Substitutions in a nanobody against a bacterial DUF480 protein

A loop histidine, followed directly by a proline, marks the site examined here on the target, a bacterial DUF480 domain-containing protein. All structures and binding effects are model predictions, and experiments might show otherwise.

Target: KFAHRFCNTEFGNLQLTEQQRAIICLMLLRGPQTPGELRTRSNRLAEFNNVTEVESALNALISAEHVIKHPREPGKRESRYSHLFADPQSAI

Starting nanobody: QVQLVESGGGLVQPGRSLRLSCAASGYLARYPYAAWYRQAPGKQRELVASIYRGYGAYYADSVKGRFTISRDNGKNTVYLQMNSLKPEDTAVYYCNVGGPRYWGQGTQVTVSS

Structure prediction before any mutation:
Amino acid sequence: KFAHRFCNTEFGNLQLTEQQRAIICLMLLRGPQTPGELRTRSNRLAEFNNVTEVESALNALISAEHVIKHPREPGKRESRYSHLFADPQSAI
Amino acid sequence: QVQLVESGGGLVQPGRSLRLSCAASGYLARYPYAAWYRQAPGKQRELVASIYRGYGAYYADSVKGRFTISRDNGKNTVYLQMNSLKPEDTAVYYCNVGGPRYWGQGTQVTVSS
């Protein structure tokens, strides 16, 4: 809720696509996530036709240095990804 | 003012240790990602270690097992403990938060006889 409102107002000047914004918002709300989790959780925020579109948006965000990819944990199929922004301040 | 201030660099002999500190001003502590990079003369800046709050740390292969990144939750400070230093660790070390956003001025580490 707070992070959703934050993403709708605070990232407009970064020229993020709707898909990219959704990814950042989900990371602010829930922390590190896999591409599969991001796709499943994004259905009200943006359209992804498949996990490959999520991965493409993540790669663009990594190239723009807004997201990092964590090393894949032993026994896991996918890596988790995290945002590189400041955590929201709760002063308001 | 908002800034990152590195300290702890110096000249040391091979095999010795140094601890680098990076103090972050107020709101820079809200960044969950912090990293140490280094740049030797004539080389590209390279990631040495990073830490993500609540998740863990990453190390470049060249320093794994010798360097440890850590973060003091209450002091807004990121540390790089550098053990078993080698001449190839000679570089300017930079503290970084927020990906491209905030960089310190750098601190020189020189490992030489």

Numbering runs sequentially along each chain, without an antibody scheme. Each trial alters the running best, which changes only when a substitution is carried forward.

1. Problem: The binder's CDR3 Gly99 only grazes target Leu84. How does G99S affect the bound state? Solution: It is predicted to be stabilised, and G99S is carried forward. Ser99 hydrogen-bonds to target His66, pairs backbones with Leu84 and touches Phe85, probably anchoring the loop. Binder Arg101 also gains a salt bridge to target Glu65.

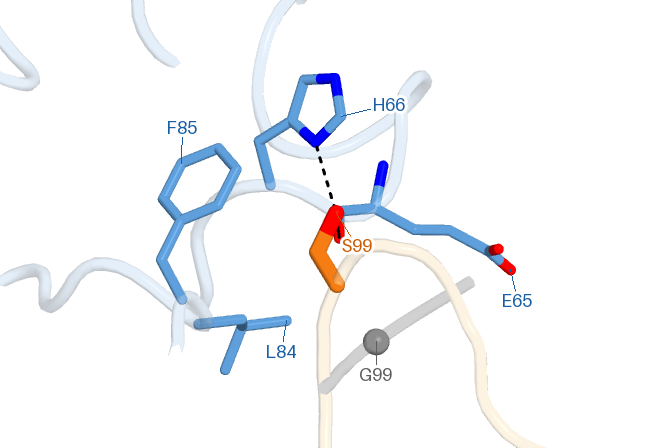
G99S beside target Glu65, His66, Leu84 and Phe85, with the old side chain gray, the new orange and the target blue. In every panel, a dashed line is a polar contact in that particular model; the text counts only contacts that most of the models share.

2. Problem: Binder Arg30, in CDR1, touches target Ala86 and Gln89 and bonds to Asp87's backbone; binder Ser99 bonds to target His66. How does the R30G, S99A variant bind? Solution: More weakly than the running best, by prediction. Both positions keep a backbone bond, but Gly30 loses the packing and Ala99 has no hydroxyl for His66. Either loss could be responsible.

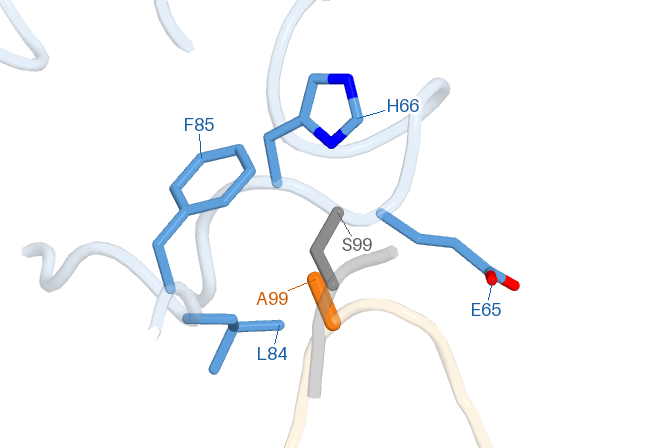
S99A near target Glu65, His66, Leu84 and Phe85.

3. Problem: Binder Arg53, in CDR2, forms a salt bridge with target Asp87. Is binding better after R53Y? Solution: No, it is predicted to be far worse, and no reliable bound arrangement emerges. Tyrosine removes the charge and adds a rigid ring, either of which may suit this spot poorly.

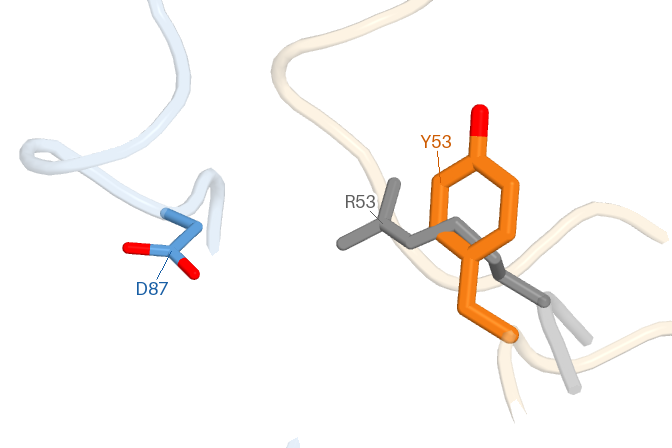
R53Y with target Asp87.

4. Problem: In the binder's CDR1, Tyr31 rests against target Ala86, and Tyr33 against Ile68 and Leu84. Do Y31N and Y33R together raise, lower or preserve binding? Solution: They lower predicted binding. Asn31 scarcely reaches Ala86, while Arg33 keeps both neighbours but brings charge to a nonpolar patch. Each is a plausible cost.

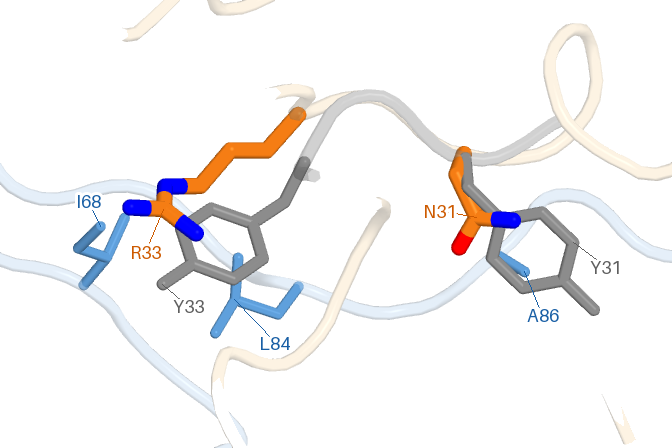
Y31N and Y33R near target Ile68, Leu84 and Ala86.

5. Problem: Binder Tyr31 touches target Ala86, and binder Arg53 pairs with target Asp87. What is the verdict on Y31M with R53N? Solution: Unfavourable, with weaker predicted binding. Met31 reaches target Phe85 and Ala86, but Asn53 finds no lasting partner and the nanobody shifts. The lost salt bridge may contribute, though neither substitution is isolated.

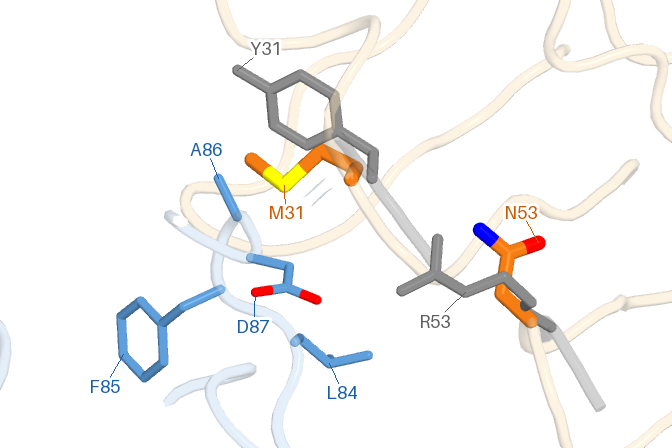
Y31M and R53N near target Leu84, Phe85, Ala86 and Asp87.

6. Problem: The binder's CDR2 Tyr52 lies against target Ile68, His70 and Ser82 and hydrogen-bonds to His83's backbone. What does Y52L do to the bound state? Solution: It is destabilised in the model. Leu52 retains only Ile68, suggesting that leucine cannot replace the ring's reach and its hydroxyl.

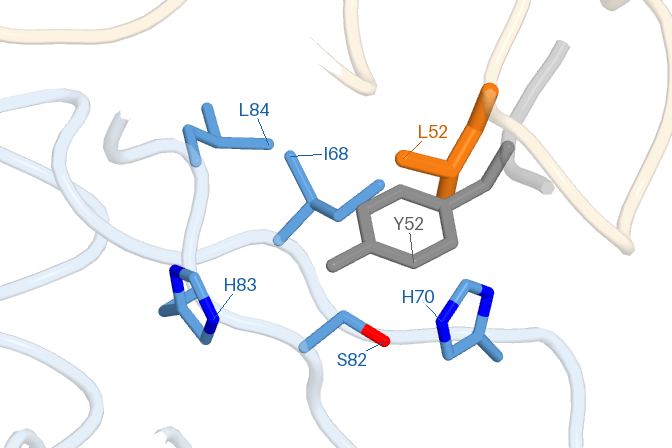
Y52L among target Ile68, His70, Ser82, His83 and Leu84.

7. Problem: Binder Arg30 contacts target Ala86, Asp87 and Gln89; binder Tyr55, in CDR2, touches target Pro32 and His70. How does the R30E, Y55F variant compare with the running best? Solution: It is predicted to bind more tightly, and both substitutions are carried forward. Glu30 keeps just the backbone bond to Asp87, while Phe55 adds target Arg80. Binder Ala29 meets target Ala91, and binder Arg53 trades its salt bridge for contact with target Ser90. Neither substitution can be credited alone.

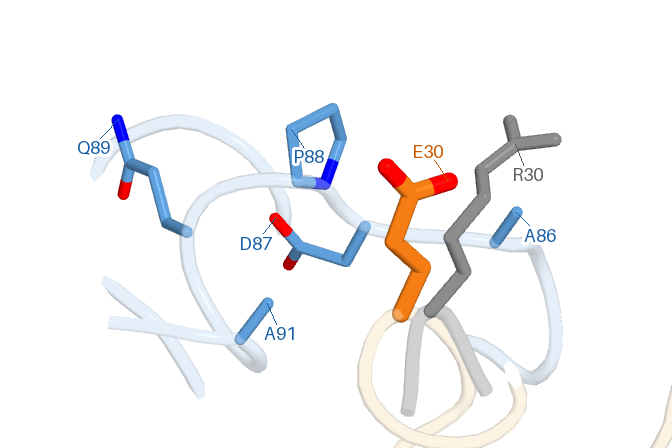
R30E beside target Ala86, Asp87, Pro88, Gln89 and Ala91.

8. Problem: Binder Tyr52 spans target Ile68, His70, Ser82, His83 and Leu84, which the binder's CDR3 Gly98 just brushes. Is binding better after Y52D with G98A? Solution: No, the prediction is far worse, with no dependable placement. Exchanging a broad ring for a short carboxylate is a likely cause, although the added methyl at 98 may contribute.

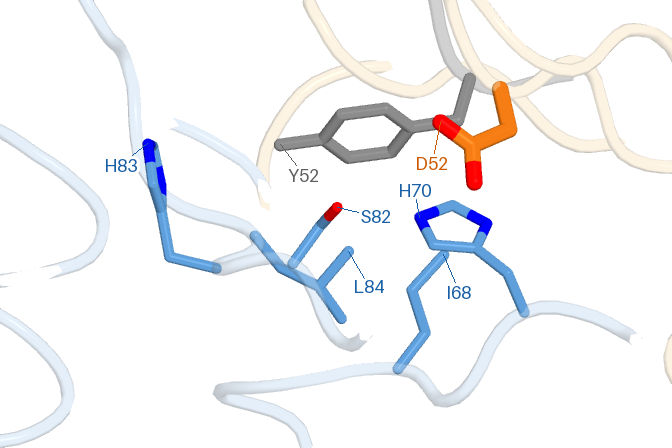
Y52D, laid onto the earlier pose, with target Ile68, His70, Ser82, His83 and Leu84.

9. Problem: Binder Arg53 now leans on target Ser90 and hydrogen-bonds to its backbone. Does R53E raise, lower or preserve binding? Solution: It lowers computed binding. Glu53 hardly meets Ser90. Arginine's long, hydrogen-donating side chain seems useful even without a salt bridge, and nearby target Asp87 may repel glutamate.

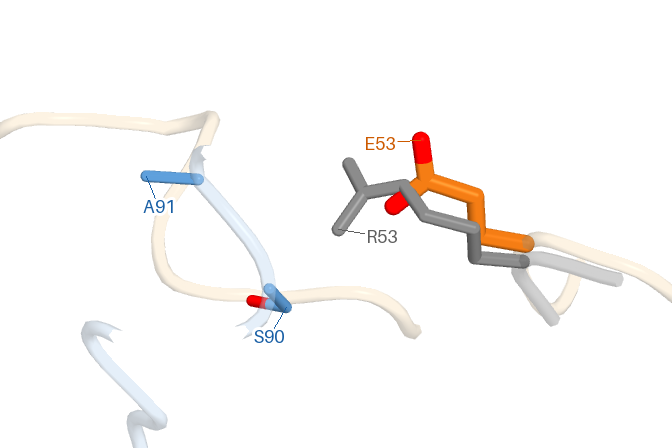
R53E near target Ser90 and Ala91.

10. Problem: Binder Tyr33 sits against target Ile68 and Leu84. What is the verdict on Y33T? Solution: Favourable: predicted binding improves, and Y33T is carried forward. Thr33 keeps Leu84 and hydrogen-bonds to target His83's backbone, a bond that binder Tyr52 gives up. The nanobody shifts, bringing its framework Leu47 against target Ile68 and Pro71. The smaller side chain probably allows this new seating.

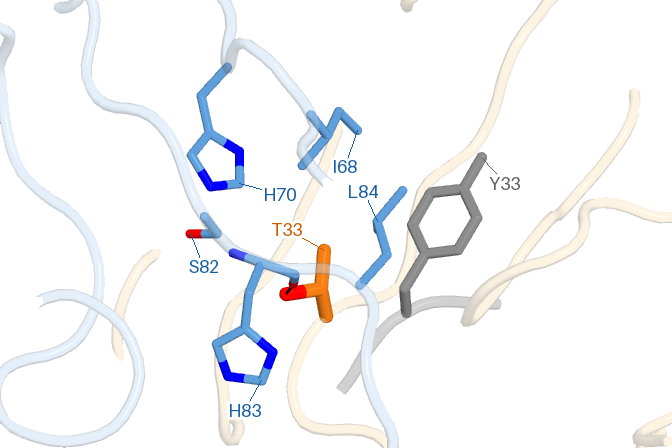
Y33T with target Ile68, His70, Ser82, His83 and Leu84.

11. Problem: Binder Tyr52 now contacts target Gly31, Pro32 and Ser82. How does Y52L affect this bound state? Solution: It is predicted to be greatly destabilised. Leu52 keeps only target Pro32, and the binder's CDR1 loses contacts with target His83 and Phe85. The ring appears to support the interface in both poses.

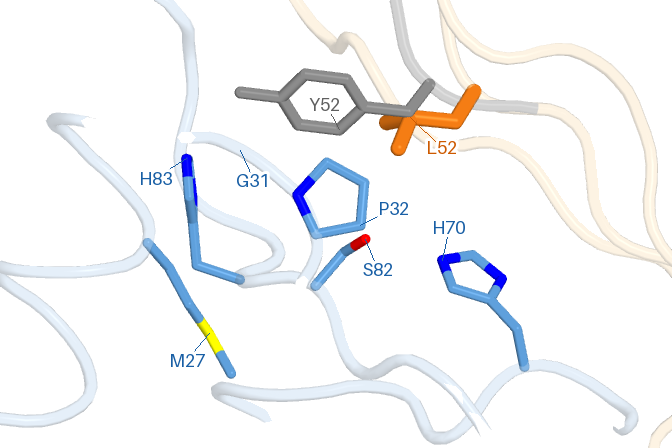
Y52L near target Met27, Gly31, Pro32, His70, Ser82 and His83.

12. Problem: The binder's CDR2 Tyr59 only skims target Pro71 and Arg72. How does the Y59F variant bind? Solution: About as the running best does, by prediction, so it is not retained. Phe59 is equally peripheral, suggesting the hydroxyl contributes little.

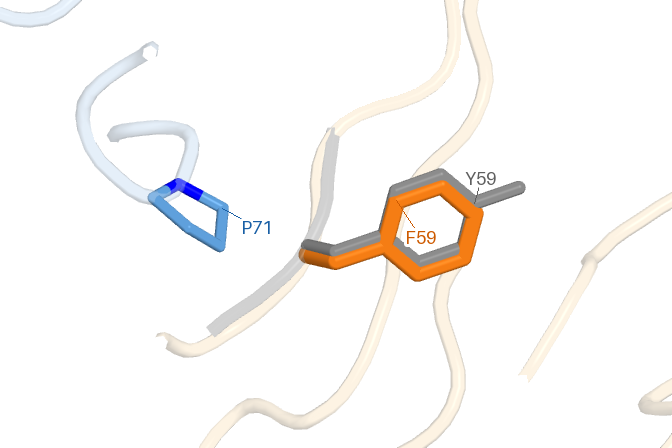
Y59F beside target Pro71.

13. Problem: The binder's CDR1 Ala35 lightly touches target Ile68, and its CDR2 Ser50 hydrogen-bonds to target His70. Is binding better after A35V with S50T? Solution: No, predicted binding is essentially unchanged, and the pair is not retained. Thr50 preserves the bond. Val35 presses against Ile68, but binder Leu47 loses that contact, perhaps cancelling any gain.

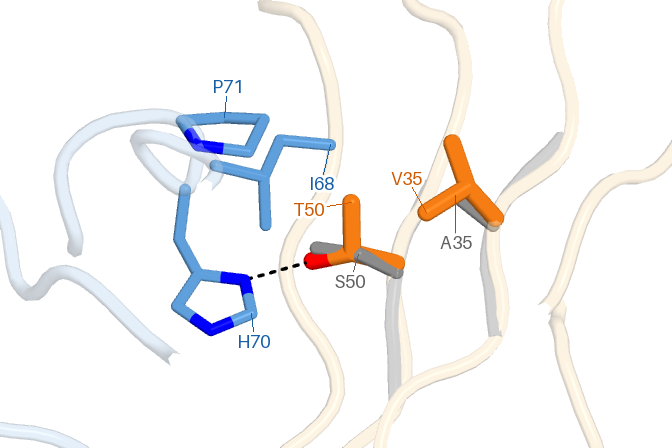
A35V and S50T near target Ile68, His70 and Pro71.

14. Problem: Binder Ser99 now bonds to the backbones of target Glu65 and Leu84. Does S99R raise, lower or preserve binding? Solution: It roughly preserves predicted binding, and Ser99 stays. Arg99 keeps both bonds and lies along Leu84, so these backbone links may matter more than side-chain size.

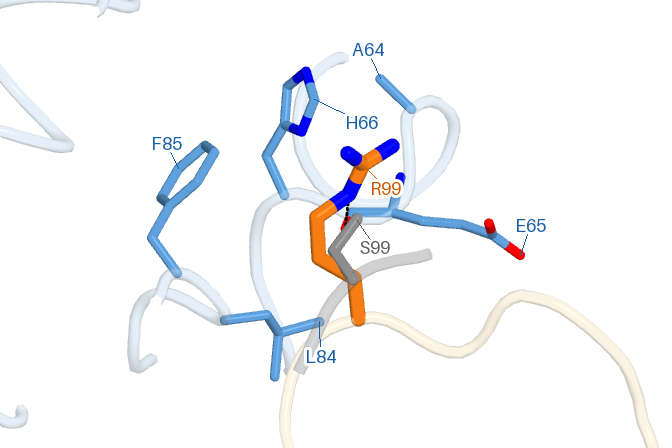
S99R with target Ala64, Glu65, His66, Leu84 and Phe85.

15. Problem: Binder Ser50 hydrogen-bonds to target His70. What is the verdict on S50L? Solution: Strongly unfavourable in the model, which finds no convincing complex. Leucine's side chain cannot make that bond and probably crowds the space.

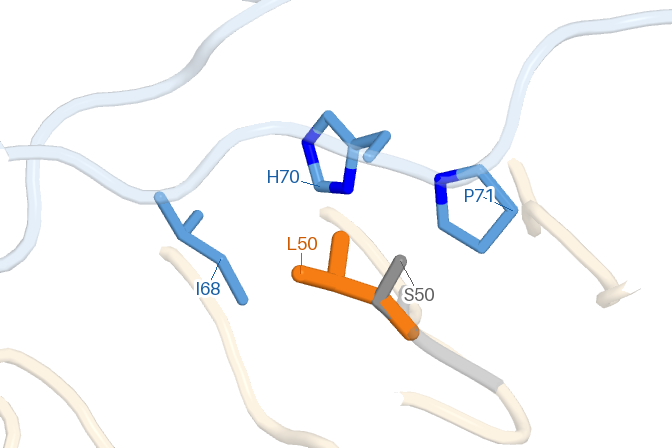
S50L, laid onto the earlier pose, with target Ile68, His70 and Pro71.

16. Problem: With binder Ser50 still bonded to target His70, what does S50H do to the bound state? Solution: It is predicted to be severely destabilised, again without a trustworthy pose. Histidine can hydrogen-bond, so polarity alone seems insufficient; small size probably matters, consistent with threonine being tolerated.

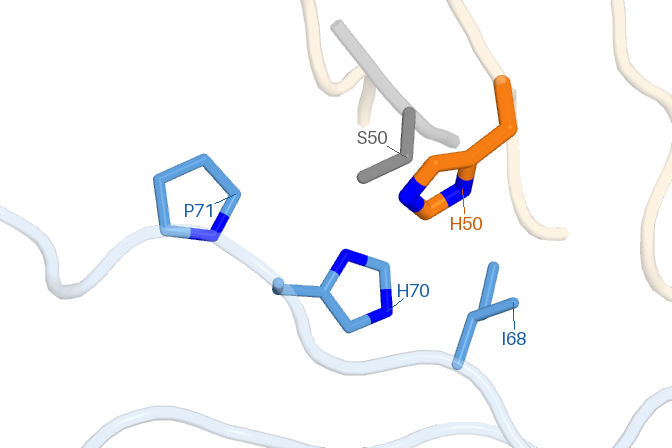
S50H near target Ile68, His70 and Pro71.

The overall best comes from trial 10 and carries R30E, Y33T, Y55F and G99S. It is predicted to bind far better than the starting nanobody, with moderate confidence in the modelled interface.

Final nanobody: QVQLVESGGGLVQPGRSLRLSCAASGYLAEYPTAAWYRQAPGKQRELVASIYRGFGAYYADSVKGRFTISRDNGKNTVYLQMNSLKPEDTAVYYCNVGSPRYWGQGTQVTVSS

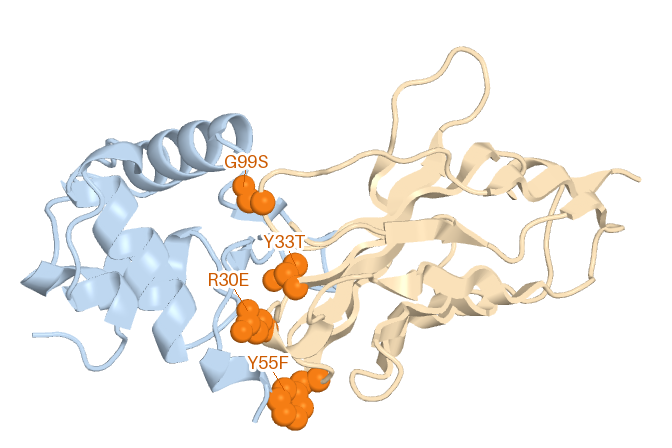
The final complex, with the target pale blue, the binder pale orange and side chains that differ from the start as orange spheres.

What does this target want? The predictions favor a binder that hydrogen-bonds to its exposed backbone: threonine at binder position 33 for target His83, serine or arginine at 99 for Glu65 and Leu84, and the main chain at 29 and 30 for Asp87, Ser90 and Ala91. Target His70 is best met by a small hydroxyl side chain at binder position 50. Binder Tyr52 covers target Gly31, Pro32 and Ser82, and binder Arg53 rests on target Ser90. Binder Tyr31, Leu47 and Tyr58 supply further packing, though none was changed alone.

The predictions argue against leucine or histidine at 50, losing the ring at 52, and tyrosine or glutamate at 53.